Engineer: The target is a glutathione S-transferase from Alphaproteobacteria: MIYKVLTADQLAEVERGGLMQAPVDIADGYVHFSTSKQVQETLSTWFWDQTGCVLVSVSSNDFGPDLKWEVSRGGDFFPHVYAEVREYHISSIWPLDEFDADGSPLAPEFVLRQPEPTSKPERKA

The starting minibinder is: QEEEERREFKLLVSDLWREYLKKGYYIQFERRVDEDGKPYYYVRILDKNGKLVAYYKVKDGEIYRLR

Here is the predicted structure of the unmutated complex.
Amino acid sequence: MIYKVLTADQLAEVERGGLMQAPVDIADGYVHFSTSKQVQETLSTWFWDQTGCVLVSVSSNDFGPDLKWEVSRGGDFFPHVYAEVREYHISSIWPLDEFDADGSPLAPEFVLRQPEPTSKPERKA
Amino acid sequence: QEEEERREFKLLVSDLWREYLKKGYYIQFERRVDEDGKPYYYVRILDKNGKLVAYYKVKDGEIYRLR
């Protein structure tokens, strides 16, 4: 499983049959995702004090060669999807309405326990 | 075929899970295939502690509440 944070407006667009995308996805030309081990840093870096967000999961196996692991912040590999992502790709939805002391939304405990996809490269590879 | 079938499933249950999401519940979808190769789905509604509060089976255009 790979994970994406959506704002309320972005979720509403997906629910209307639109694309799952944020402005950065449009700018970069692919849909940004996080693994279970990357999601809390994503929340803390980009989503502090933001209410109404949800976390969604999709299967990394649904995209075949359109899923690419690319080096990004911190030198780690992040999952990038070079394809349209839509509502029917969603496996799970979690409201992010709990926050840490610094105002970062908390990833659900179940999500934090999940393994990363086996397709993720090693950082030295 | 599978993409269109998954889309039809999501459209069928659209109002169901949105009402729970508004109340702060967690939503999980699971696709299964029966012994005849026909797809069916489960929709699980969980609270913040991961406790199951509602459970649905969706097959052949029908929604069945299991819990």

Analyst: All structures and outcomes here reflect a model's predictions, and none is a laboratory measurement.

Engineer: What happens with I27->V in the binder?

Analyst: It underperforms the starting design in silico. I27, in the binder's first strand, makes a backbone hydrogen bond with target I93 and rests its side chain against that residue. Valine is a carbon shorter and may not reach as well, but the variant has no reliable docked structure to confirm that. The starting design remains the running best.

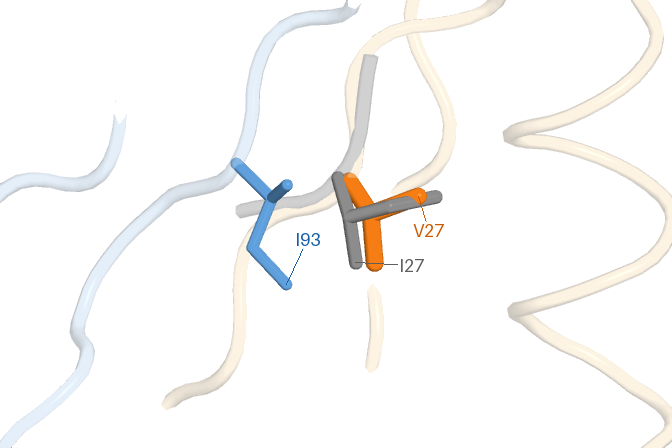
Binder change I27->V beside target I93, with the old side chain gray, the new one orange and the target blue. Throughout, dashed lines are the polar contacts of just the one model drawn; the discussion ignores those that don't recur across predictions.

Engineer: And I27->L together with F29->V?

Analyst: Predicted affinity falls, so neither is kept. Binder F29 shares a strand with I27, hydrogen-bonding backbone to backbone with target S91 and lying against I90, S91 and I93. Valine offers much less hydrophobic surface than that ring, while leucine reshapes position 27. The model cannot place this variant with confidence, and either change could be responsible.

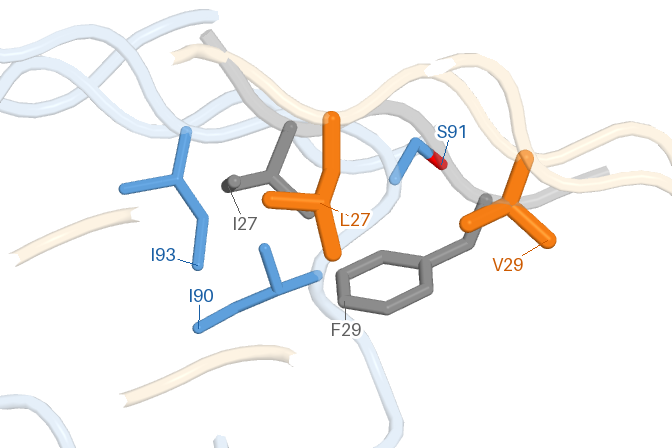
I27->L and F29->V overlaid on the earlier pose, near target I90, S91 and I93.

Engineer: What about I27->L alone?

Analyst: That is expected to reduce affinity sharply, and it is dropped. The contacts with target I93 give way to an uncertain placement. Leucine matches isoleucine in size but branches farther from the backbone and favors strands less, so shape probably matters here as well as hydrophobicity.

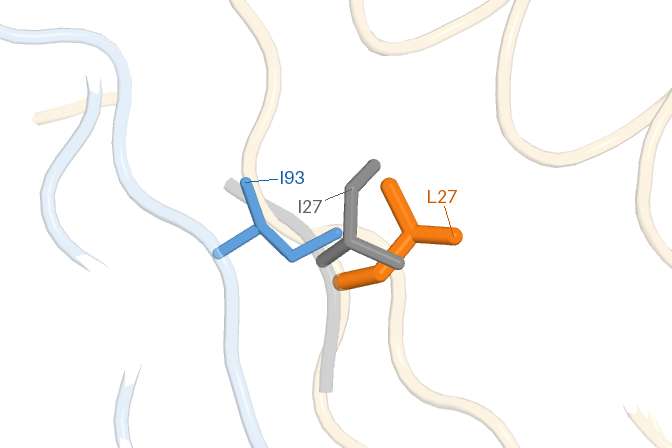
I27->L overlaid on the earlier pose, next to target I93.

Engineer: What does S14->R do?

Analyst: It outperforms the running best in silico. S14, on the binder's first helix, has no consistent contact with the target. Arginine forms a salt bridge with target E87, lies along E15 and hydrogen-bonds to the E15 backbone. A long, positive side chain seems well suited to reaching these acidic residues. R14 is carried forward.

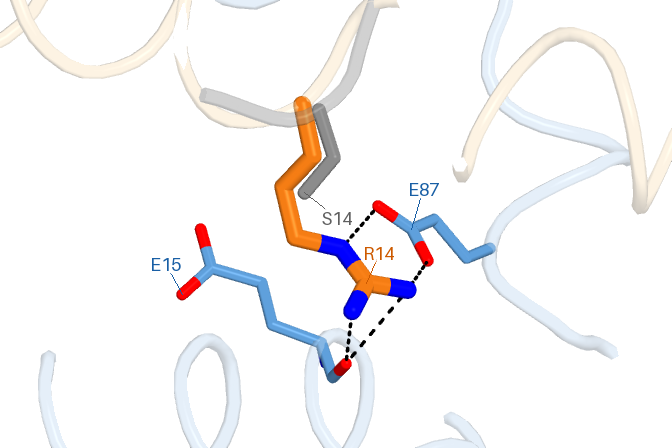
S14->R with target E15 and E87.

Engineer: How does I27->K fare?

Analyst: Predicted affinity drops steeply, and I27 stays. No trustworthy arrangement emerges to replace its pairing with target I93. Lysine puts a flexible, charged side chain where a compact hydrophobic one sat, which is likely a poor match for that nonpolar neighbor.

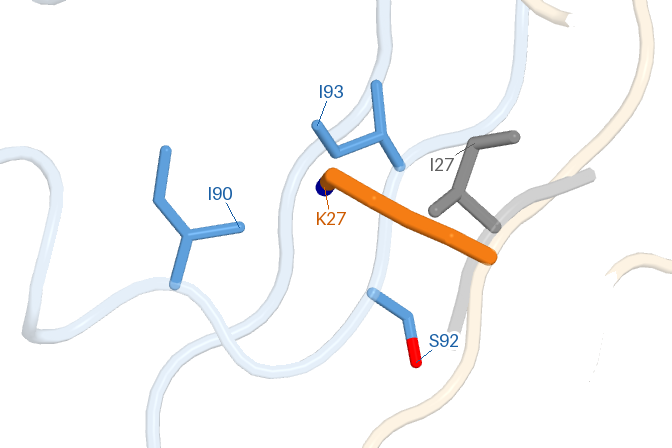
I27->K overlaid on the earlier pose, among target I90, S92 and I93.

Engineer: And K10->A?

Analyst: This change is expected to enhance affinity, and it joins the running best. K10, on the binder's first helix, touches target E87 and Y88 and hydrogen-bonds to the backbones of Y88 and I90. Alanine gives up those bonds but still sits against E87 and Y88. The contacts alone don't explain the gain. Alanine may steady the helix, or spare the cost of confining a flexible, charged side chain.

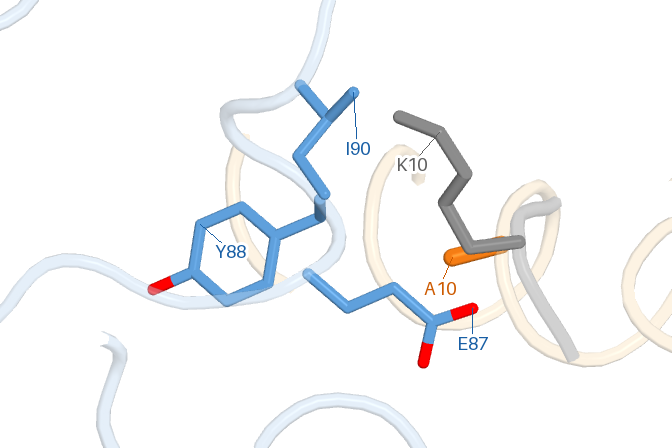
K10->A beside target E87, Y88 and I90.

Engineer: Suppose R14->H comes with K48->E?

Analyst: The pair underperforms badly in silico and is discarded. Binder R14 loses its assured hold on target E15 and E87, as does loop residue K48 on target E98, because the whole placement becomes doubtful. Histidine is shorter than arginine and mostly neutral, and glutamate reverses lysine's charge. Both could undo salt bridges, but this step cannot separate their effects.

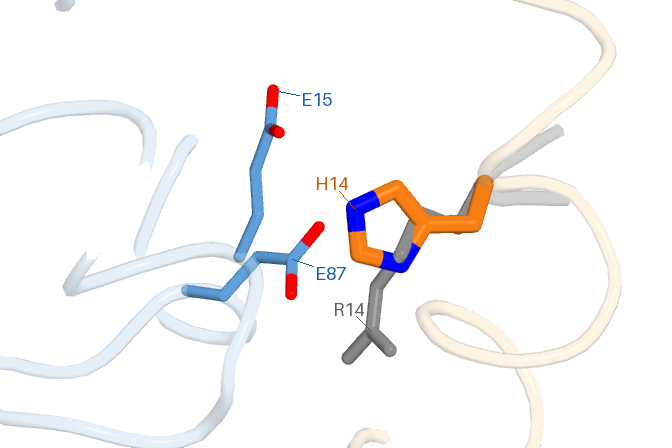
R14->H, one of the step's two changes, with target E15 and E87.

Engineer: What comes of W17->F?

Analyst: A large fall in predicted affinity, so W17 stays. From the binder's first helix, it lies against both target E15 and I93, spanning a helix and a strand. Phenylalanine is still aromatic, but its smaller ring may not fill that space. With no dependable model of the complex, that remains an inference.

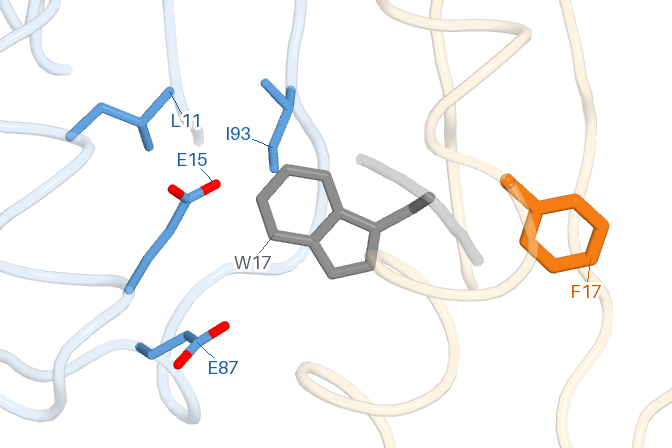
W17->F among target L11, E15, E87 and I93.

Engineer: How about E3->L with R6->Q?

Analyst: Together they are expected to reduce affinity greatly, and neither is retained. Both sit early in the binder's first helix, against target Y88. E3 hydrogen-bonds to that tyrosine, while R6 bonds to its backbone and forms a salt bridge with target D62. Leucine's side chain cannot hydrogen-bond and glutamine lacks the charge. The variant's position is unresolved, and so is each change's share of the loss.

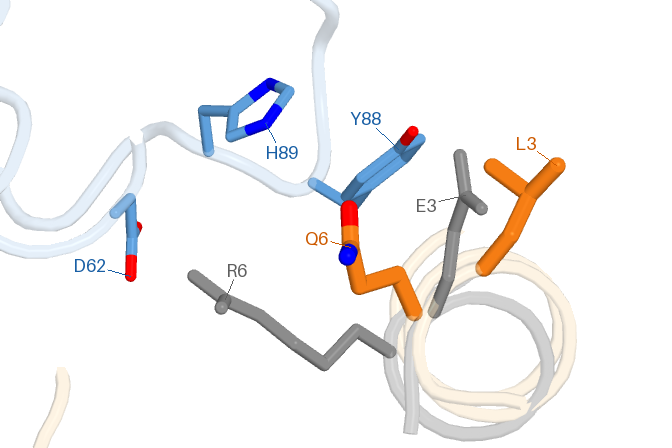
E3->L and R6->Q overlaid on the earlier pose, near target D62, Y88 and H89.

Engineer: And R6->Y with Y25->R?

Analyst: The running best outperforms this variant by a wide margin in silico, and stands. Tyrosine at binder position 6 cannot reproduce the salt bridge to target D62. Binder Y25, in a loop, only grazes target I93 and P95, and arginine would bring a charge near those nonpolar residues. Either could hurt, and no convincing docking is found.

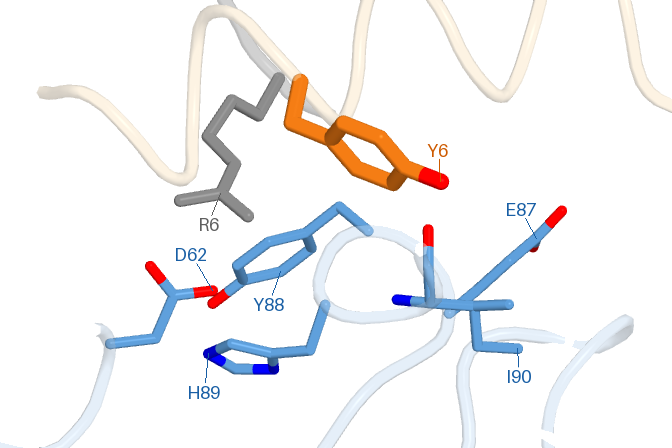
R6->Y overlaid on the earlier pose, with target D62, E87, Y88, H89 and I90.

Engineer: What is the effect of R18->H?

Analyst: Predicted affinity declines, so R18 is kept. On the binder's first helix, it lies against target E15 and forms a salt bridge with it. Histidine merely brushes that glutamate, which suggests that this position benefits from arginine's reach and positive charge.

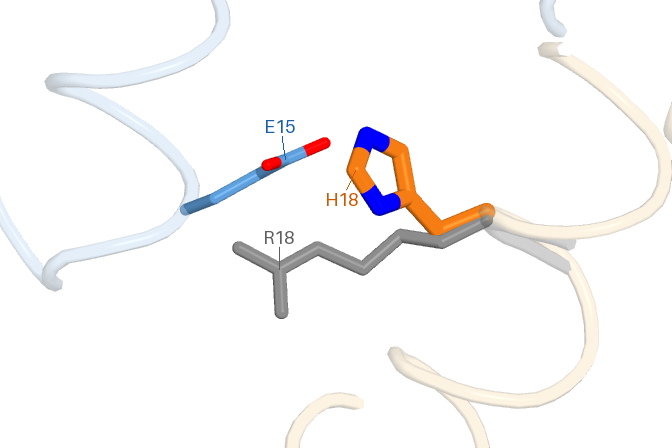
R18->H next to target E15.

Engineer: What about E3->V with R6->H?

Analyst: This combination underperforms heavily in silico and is set aside. Valine cannot make binder E3's hydrogen bond to target Y88, and it is less comfortable in a helix. Histidine is an unlikely substitute for R6 opposite target D62. The docking is again uncertain. Every variant that replaces R6 has fared poorly, but each carries another change too.

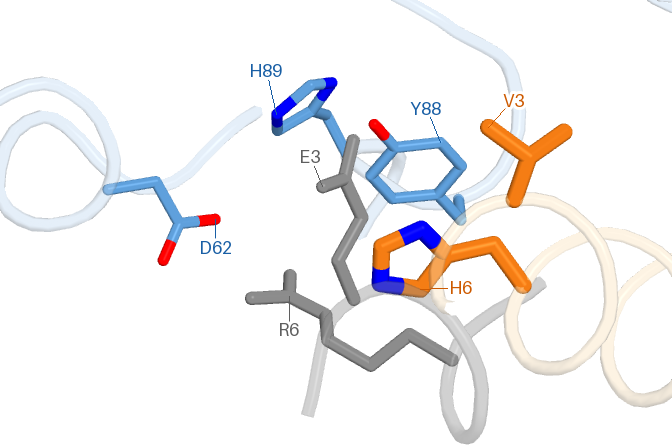
E3->V and R6->H overlaid on the earlier pose, near target D62, Y88 and H89.

Engineer: And K48->E by itself?

Analyst: Predicted affinity plunges, and the lysine stays. Its salt bridge from the binder's loop to target E98 is replaced by two negative charges close together, so repulsion is the likely cause. This change is damaging enough alone that the earlier pairing with R14->H says little about histidine at 14.

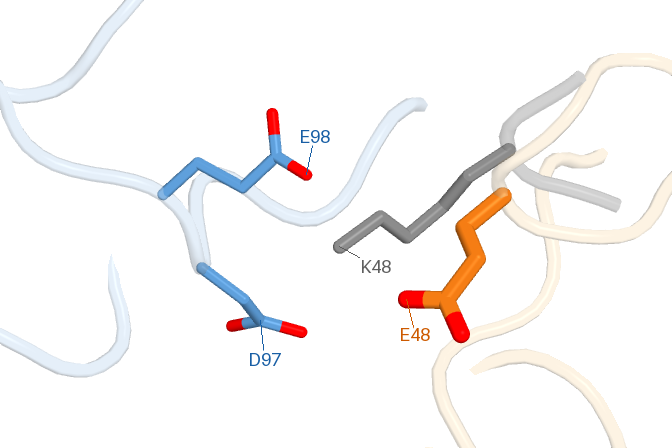
K48->E with target D97 and E98.

Engineer: How does F29->W turn out?

Analyst: It is expected to reduce affinity substantially and is not adopted. In the running best, binder F29 lies against target I90 and S91 and pairs with the S91 backbone. Tryptophan's larger ring may disturb that strand pairing, though the predicted complex is too uncertain to show it.

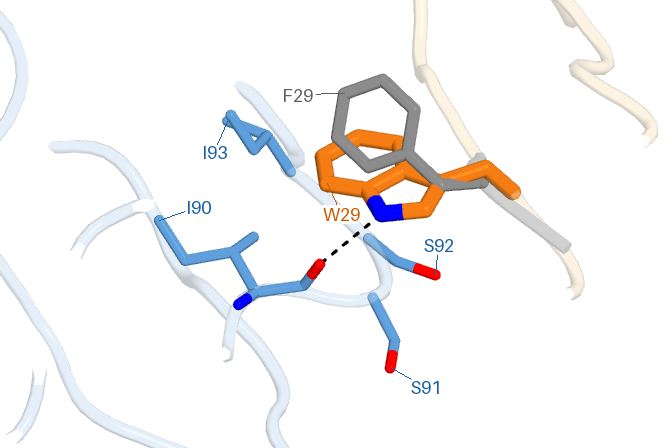
F29->W beside target I90, S91, S92 and I93.

Engineer: What do Q1->N and Y25->L do together?

Analyst: Predicted affinity rises, and both enter the running best. At the binder's N-terminus, neither glutamine nor asparagine makes a lasting target contact. Leucine at 25 just skims target I93 and P95, as tyrosine does. The contacts offer no explanation, and neither change can be credited separately.

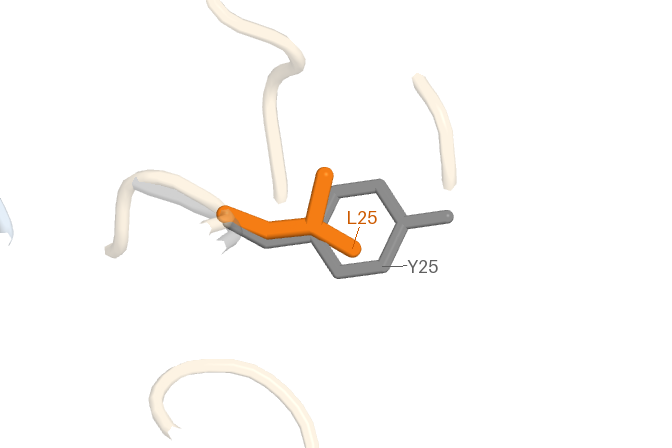
Y25->L, with no target residue near enough to be drawn.

Engineer: And I27->V with N49->Y?

Analyst: That variant underperforms markedly in silico, leaving the running best unchanged. Binder V27 keeps the backbone hydrogen bond to target I93 but loses the side-chain packing. Loop position 49 has no stable target contact as either residue, while neighboring binder K48 switches its salt bridge from target D97 to E98. Lost packing fits the earlier result for valine alone, although Y49 may contribute.

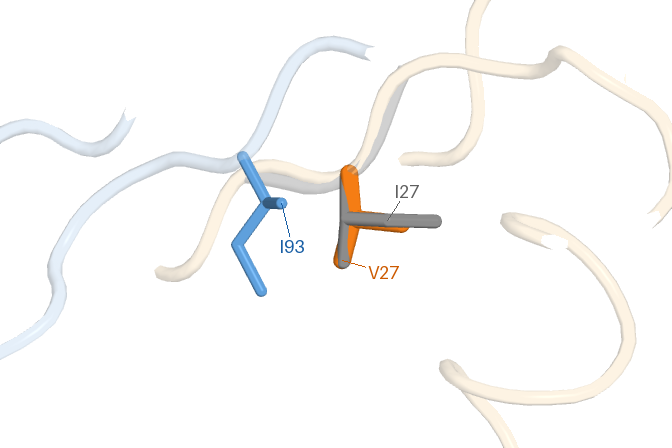
I27->V next to target I93.

Engineer: Which design is best overall?

Analyst: The one carrying Q1->N, K10->A, S14->R and Y25->L. It far outperforms the starting design in silico, and its interface is predicted with confidence. Its sequence is: NEEEERREFALLVRDLWREYLKKGLYIQFERRVDEDGKPYYYVRILDKNGKLVAYYKVKDGEIYRLR

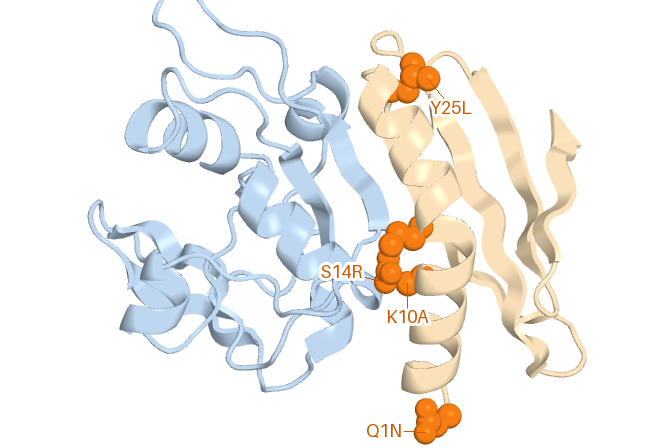
The final complex, with the target pale blue, the binder pale orange and side chains that differ from the start as orange spheres.

Engineer: So what does this target want from a binder?

Analyst: The predictions favor a binder strand paired with the backbone of target S91 and I93, with closely fitted hydrophobic side chains. That means isoleucine at binder 27 and phenylalanine at 29, with the large W17 spanning target E15 and I93. Binder L21 and Y26 extend that surface over target P95, with Y26 also meeting W94 and P108, though neither position was varied.

Around this center, the predictions favor long, positive side chains facing the target's acids: binder R14 toward E87, R18 toward E15, and K48 toward D97 and E98. At target Y88, they favor a small alanine at binder 10 over lysine. They also support keeping binder E3 and R6 against Y88, with R6 reaching target D62, although those were only changed in pairs.

They argue against valine, leucine or lysine at binder 27, a smaller ring at 17, a larger ring at 29, histidine at 18 and a negative charge at 48. Even conservative swaps in the hydrophobic center are predicted to cost affinity.